A nanobody against a clostridial FeoA domain

The target was a FeoA domain protein from Clostridia, a member of a family associated with bacterial ferrous iron uptake. The site spanned several strands, their neighbouring loops and one face of a helix.

Target sequence: MEKRKVLSKVEIGNLGKVLDINCEGDDRRRFLDLGVVKGTKIKPVLISPLGDPRAYEIRGSIIAFRKEDADKIEVFEV

Starting nanobody: QLQLVESGGGLVQPGGSLRLSCEASGFTFSSYAFGWYRQAPGKQRELVAFILPDGTAFYADSVKGRFTISRDNAKNTVYLQMNSLRPEDTAIYYCATFAKPPDYFHYKLVYWGKGTPVTVSS

In silico complex, binder last:
Amino acid sequence: MEKRKVLSKVEIGNLGKVLDINCEGDDRRRFLDLGVVKGTKIKPVLISPLGDPRAYEIRGSIIAFRKEDADKIEVFEV
Amino acid sequence: QLQLVESGGGLVQPGGSLRLSCEASGFTFSSYAFGWYRQAPGKQRELVAFILPDGTAFYADSVKGRFTISRDNAKNTVYLQMNSLRPEDTAIYYCATFAKPPDYFHYKLVYWGKGTPVTVSS
Repeated sequence: MEKRKVLSKVEIGNLGKVLDINCEGDDRRRFLDLGVVKGTKIKPVLISPLGDPRAYEIRGSIIAFRKEDADKIEVFEV
Repeated sequence: QLQLVESGGGLVQPGGSLRLSCEASGFTFSSYAFGWYRQAPGKQRELVAFILPDGTAFYADSVKGRFTISRDNAKNTVYLQMNSLRPEDTAIYYCATFAKPPDYFHYKLVYWGKGTPVTVSS
């Protein structure tokens, strides 16, 4: 059963547990500053009217990711 | 003293409309993001709408197309226009505010209102 996917593919309301971050340099540093590391739990909770970006809940905080950024985060969907 | 005061709740028939207001005081409104949570009896609280300082809005799938969040920085007020209301929208609605800490790209929840009840019933 396919539970491993990029964060952009996690269904609204489902939890994604970070497995890997597929980017380098400044983008990787930004994810680390947000607390996005292996084991971090991220949940897409809201969507903009056009379908992108989506808003995600991370450790009680809210952040918007566009699809291209969410595609860099590999998760296990719970 | 920081405050969020919700108003506009009430009893409404299915298919009806309500506009909730959240008046903020005691902080610099224009730099904060805001959200509306709701909690039905016996259910977990859920975030249904969220608005950034620049006006960019986000919605839960369950309310997208029916609810509109907006902000008026001149009046320090956030609104939730709720159209085509359904019985499952019955809940206490809470305004919440979120701050972006320096050197971060995300918004952290900092304050809640006391809530305004909404009942959608025949």

Every structure and outcome here was predicted by computer, and none has been tested experimentally. Residues are numbered sequentially along each chain, without an antibody numbering scheme.

In the starting model, the nanobody's CDR2 lay against the target stretch from L46 to P49, while CDR3 ran along target I62 and reached the helix at L34. Each mutant was compared with the baseline, the best design up to that point, and every swap was in the nanobody.

The first mutant, Y to T at position 59 in CDR2, had lower predicted affinity. The tyrosine had made a backbone-to-backbone hydrogen bond with target I47 and rested against target P49. Threonine kept the bond but lost the proline contact, which suggested that the ring contributed something of its own.

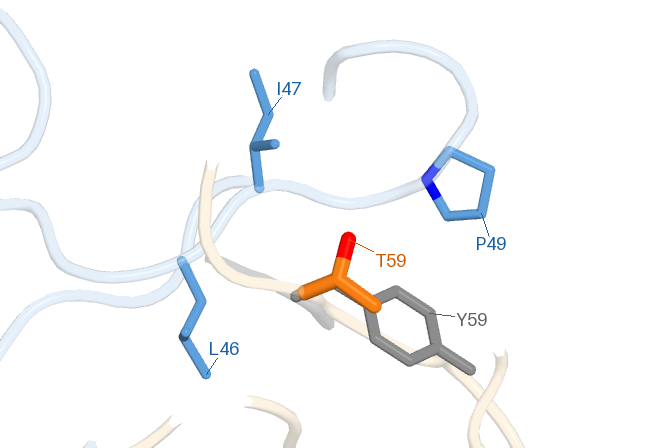
Y to T at position 59 near target L46, I47 and P49, with the old side chain gray, the new one orange and target residues blue. These views use one predicted model apiece and draw its polar contacts as dashes; the text goes by what most predictions agree on, which may be fewer bonds.

F to S at position 98, in CDR3, underperformed in silico. The phenylalanine had leaned on target I62, a hydrophobic side chain that a small, polar serine would cover poorly. The mutant could not be placed reliably on the target, so its own contacts were unknown.

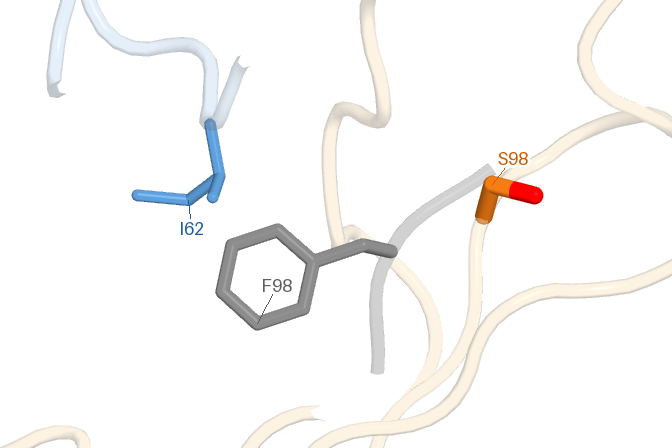
F to S at position 98, beside target I62.

Next, F to Y at position 50 came with L to I at position 109, for a predicted loss. Binder F50 had touched target L46 and I62, while L109 had no consistent partner. A hydroxyl may have been unwelcome in that greasy patch, but with paired swaps and no dependable model of the complex, the cause stayed open.

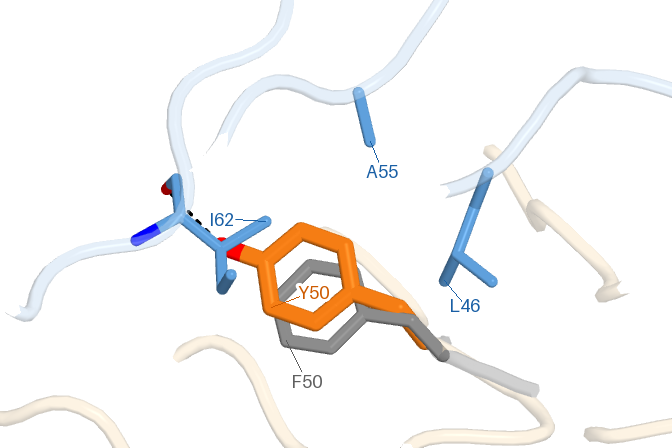
F to Y at position 50, among target L46, A55 and I62.

Y to I at position 59 was predicted to diminish binding. The binding mode became uncertain, leaving the fate of the contacts with target I47 and P49 unclear. Hydrophobic character alone apparently could not replace the tyrosine.

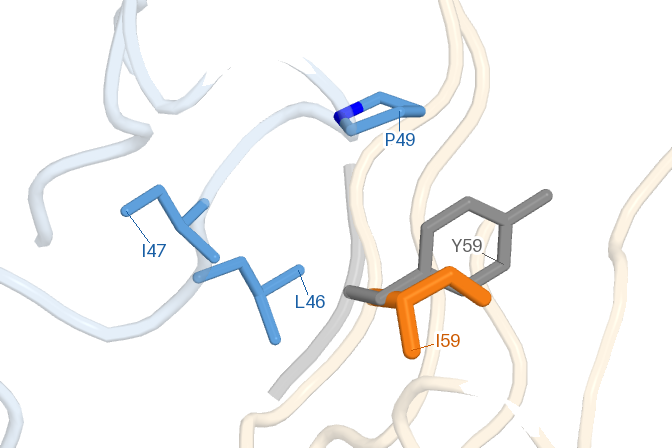
Y to I at position 59, with target L46, I47 and P49.

F to M at position 105, in CDR3, left predicted affinity about the same, and the starting design remained the baseline. Methionine lay against target L34 just as phenylalanine had, so that contact did not seem to require a ring.

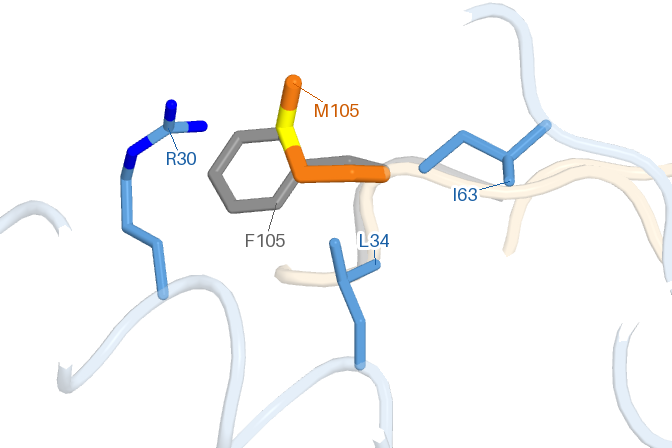
F to M at position 105, facing target R30, L34 and I63.

Y to S at position 107 was predicted to destabilize the complex. The tyrosine's backbone had hydrogen-bonded to that of target I62, whereas serine only grazed target S61 and I62. Elsewhere, binder Y104 gained target L34, but binder K64 lost target I47 and binder H106 lost target S61. The large side chain may have helped hold the loop where the backbones could pair.

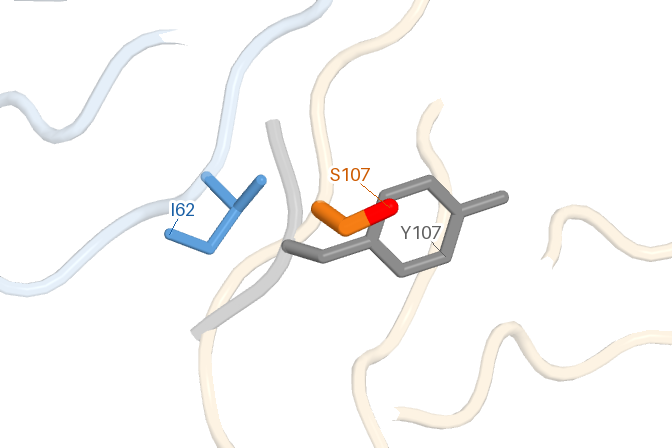
Y to S at position 107, next to target I62.

With F to Y at position 58, predicted affinity was lower. This CDR2 phenylalanine had nestled among target L46, I47, S48, P53, R54, A55 and A64. The mutant gave no trustworthy placement, but such an enclosed spot plausibly had little room for a hydroxyl.

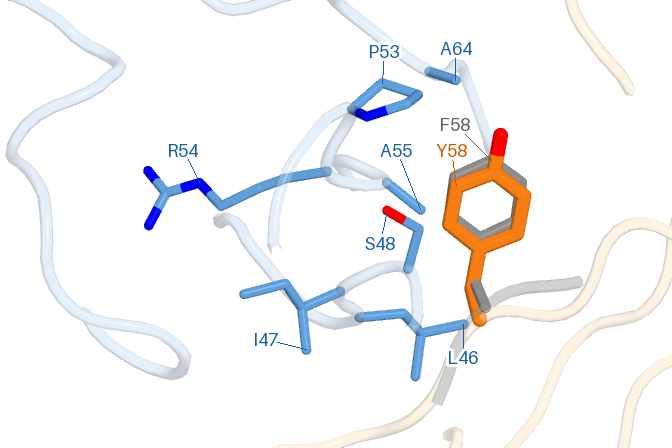
F to Y at position 58, surrounded by target L46, I47, S48, P53, R54, A55 and A64.

F to L at position 98 brought a large predicted loss. Where phenylalanine had met target I62, there was now no reliable arrangement to inspect. Leucine is also hydrophobic, so shape may have mattered, though the contacts did not explain why it fared worse than serine.

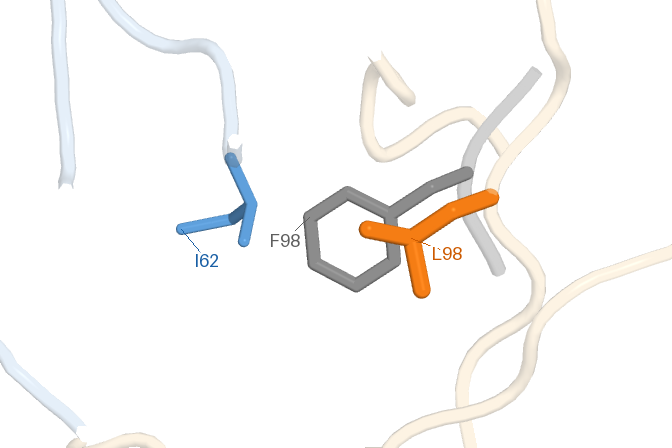
F to L at position 98, beside target I62.

F to D at position 105 was predicted to boost binding, and this mutant became the baseline. The residue gave up its contact with target L34 and formed a salt bridge with target R30. The helix offered both a hydrophobic and a positively charged partner, and pairing with the charge appeared to be worth more.

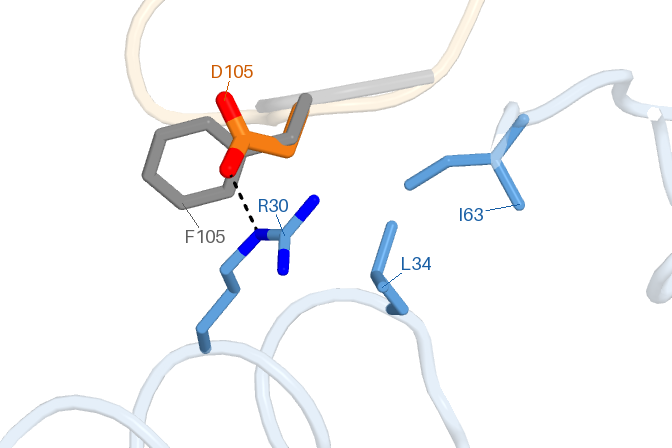
F to D at position 105, facing target R30, L34 and I63.

On that background, T to L at position 56 outperformed in silico and was carried forward too. Threonine had made no lasting contact, while leucine just reached target P53. A longer nonpolar side chain suits a proline ring, although so light a touch may not have been the whole explanation.

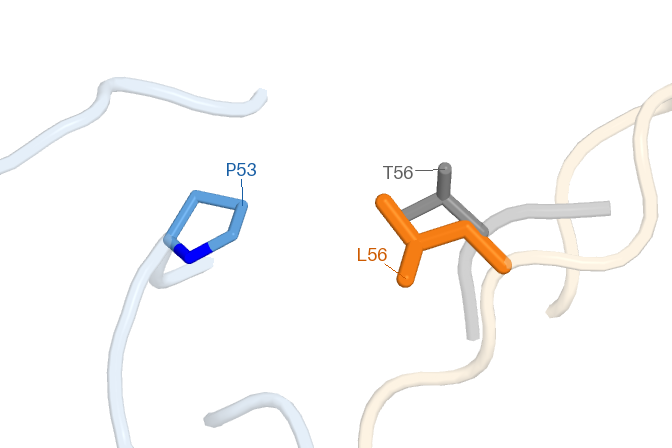
T to L at position 56, near target P53.

D to Y at position 105 lowered predicted affinity. Tyrosine settled on target L34, as the original phenylalanine had, and the salt bridge to target R30 disappeared. This supported the idea that the charge pair was the more useful interaction.

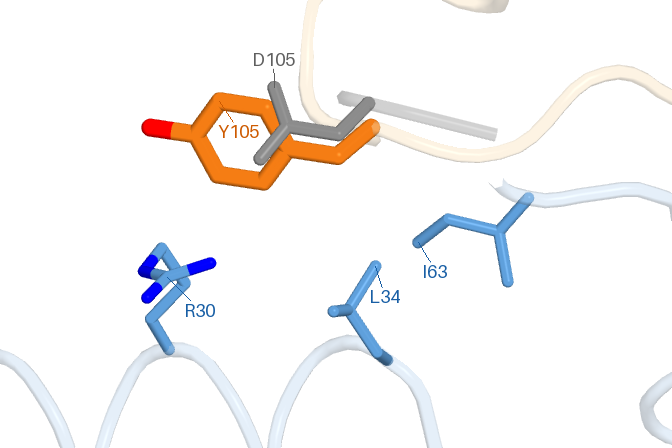
D to Y at position 105, with target R30, L34 and I63.

Y to L at position 104, together with H to S at position 106, gave a predicted gain, and both entered the baseline. Leucine sat against target D33, which tyrosine had only brushed. Histidine had pressed on target L34, S61 and I63, whereas serine merely skimmed those residues and I62. Smaller side chains may have let CDR3 seat more comfortably, but neither swap could be credited alone.

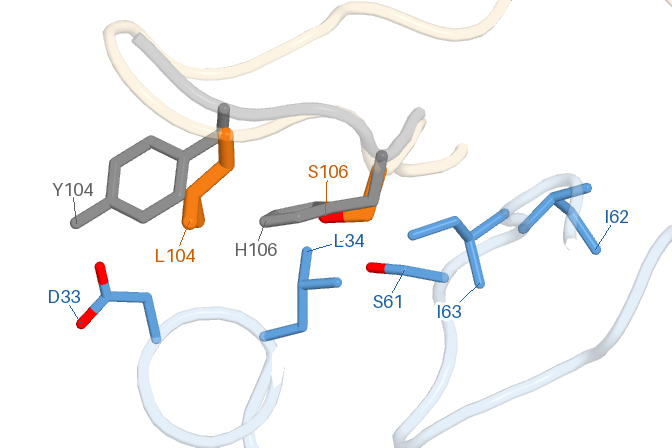
Y to L at position 104 and H to S at position 106, with target D33, L34, S61, I62 and I63.

F to H at position 98 with D to N at position 103 made no appreciable difference in silico, and neither was kept. Histidine touched target I62 more faintly than phenylalanine, and position 103 had no regular contact before or after. Given the serine and leucine results, a flat ring seemed to be what position 98 needed. Binder D105 also lost its bridge to target R30, and the contacts did not reveal why that carried no net cost.

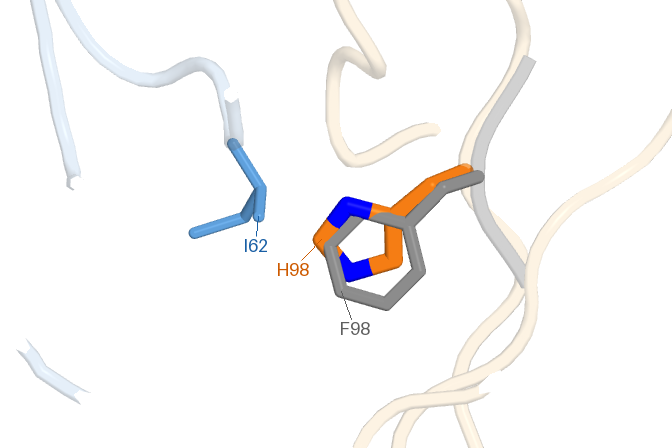
F to H at position 98, beside target I62.

F to V at position 58 was predicted to diminish binding sharply. Valine still met target L46, I47 and S48 but fell short of P53, R54, A55 and A64, probably leaving much of the pocket empty. Binder K64 also lost a hydrogen bond that it had by then formed with the backbone of target P49.

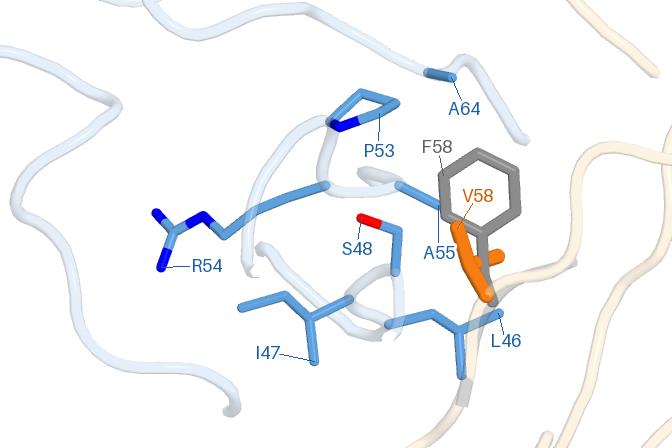
F to V at position 58, among target L46, I47, S48, P53, R54, A55 and A64.

A mutant combining L to V at position 56 with D to W at position 105 underperformed by a wide margin in silico. In the baseline, L56 had come to rest against target P53, and valine lost that contact. Tryptophan spread over target R30, L34 and I63 with no salt bridge, and binder L104 parted from target D33. Either swap could have driven the loss.

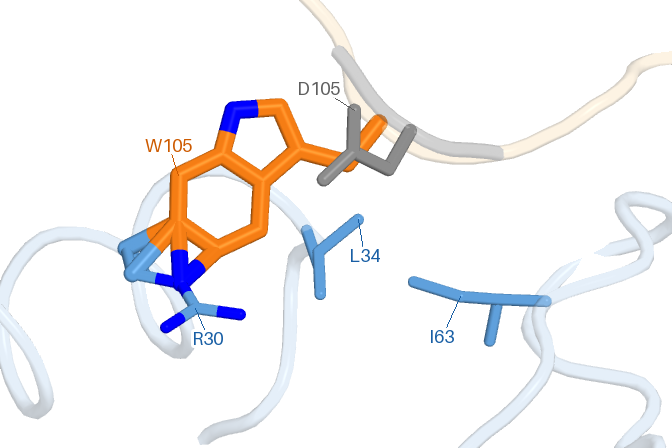
D to W at position 105, facing target R30, L34 and I63.

Predicted affinity was lower for F to M at position 58 paired with D to N at position 105. Methionine reached most of the phenylalanine's partners but missed target P53, and the hydrogen bond from binder K64 to target P49 was gone. Asparagine, similar to aspartate in size but neutral, traded the salt bridge for glancing contact with target L34 and I63. Both changes plausibly contributed.

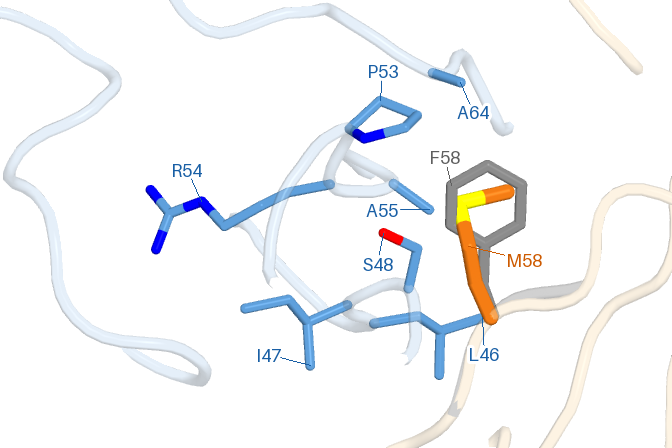
F to M at position 58, among target L46, I47, S48, P53, R54, A55 and A64.

A to F at position 57 with D to Y at position 105 was predicted to destabilize the complex. Alanine had scarcely met target S48 and P49, whereas phenylalanine lay against P49, and binder Y59 added packing with target I47 and S48. However, the binder's framework lost contacts, D61 with target I12 and K64 with target I47 and P49. Tyrosine again exchanged target R30 for L34, already unfavorable by itself, so the effect of the swap at 57 remained unresolved.

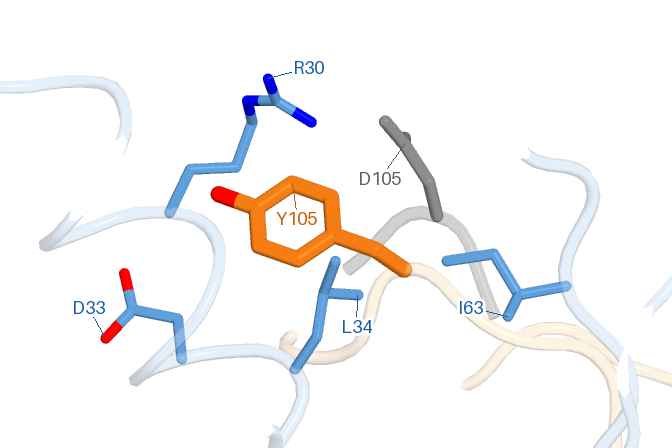
D to Y at position 105, with target R30, D33, L34 and I63.

Y to I at position 59, repeated on the newer baseline, produced a predicted loss. This time the model showed that the backbone bond to target I47 survived, while both position 59 and binder K64 let go of target P49. As with threonine, the missing ring against the proline was the likely cause.

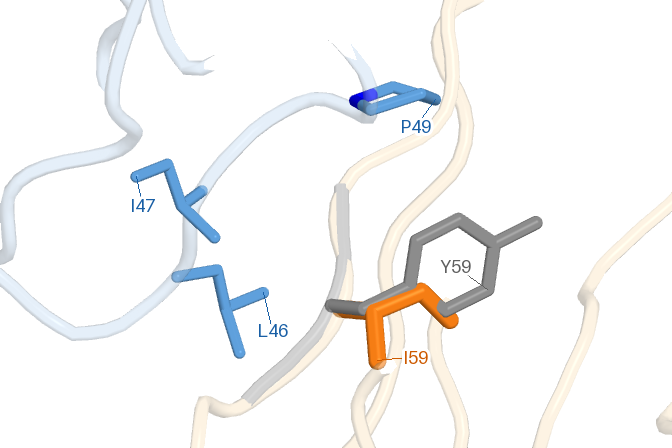
Y to I at position 59, near target L46, I47 and P49.

D to F at position 105 with Y to F at position 107 underperformed in silico. Binder F107 preserved the backbone bond with target I62. Binder F105 lay on target D33 and L34 in place of the bridge to R30, and binder L104 lost its hold on D33. That pointed toward position 105, although a role for the missing hydroxyl at 107 could not be excluded.

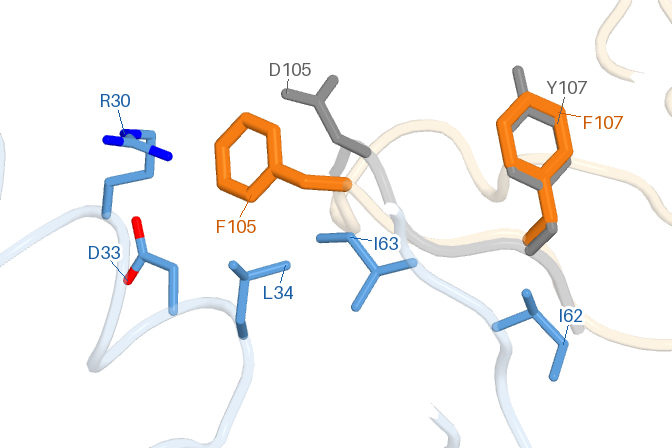
D to F at position 105 and Y to F at position 107, with target R30, D33, L34, I62 and I63.

The best design overall therefore carried T to L at position 56, Y to L at position 104, F to D at position 105 and H to S at position 106. Its predicted affinity was far higher than that of the starting nanobody, and its interface was modelled with confidence.

Final nanobody: QLQLVESGGGLVQPGGSLRLSCEASGFTFSSYAFGWYRQAPGKQRELVAFILPDGLAFYADSVKGRFTISRDNAKNTVYLQMNSLRPEDTAIYYCATFAKPPDLDSYKLVYWGKGTPVTVSS

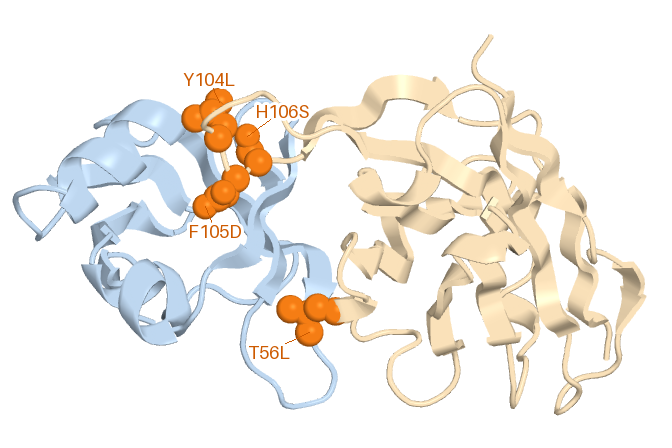
The whole final complex, with the target pale blue, the binder pale orange and side chains that differ from the start as orange spheres.

So what did this target want from a binder? The predictions favored an aromatic core over its strands, with binder F58 filling the pocket around target L46, P53 and A55, binder F50 covering target L46 and I62, and a flat ring at position 98 beside target I62. They favored backbone pairing from binder Y59 and Y107 to target I47 and I62 respectively, with the Y59 ring and framework K64 against target P49. Around that core, they preferred leucine at 56 reaching target P53, a negatively charged aspartate at 105 facing target R30, and the smaller leucine and serine, taken together, at 104 and 106.

The changes to avoid, by the same predictions, were shrinking F58 or adding a hydroxyl to it, removing the ring at 59, 98 or 107, and replacing the aspartate at 105 with a bulky aromatic side chain.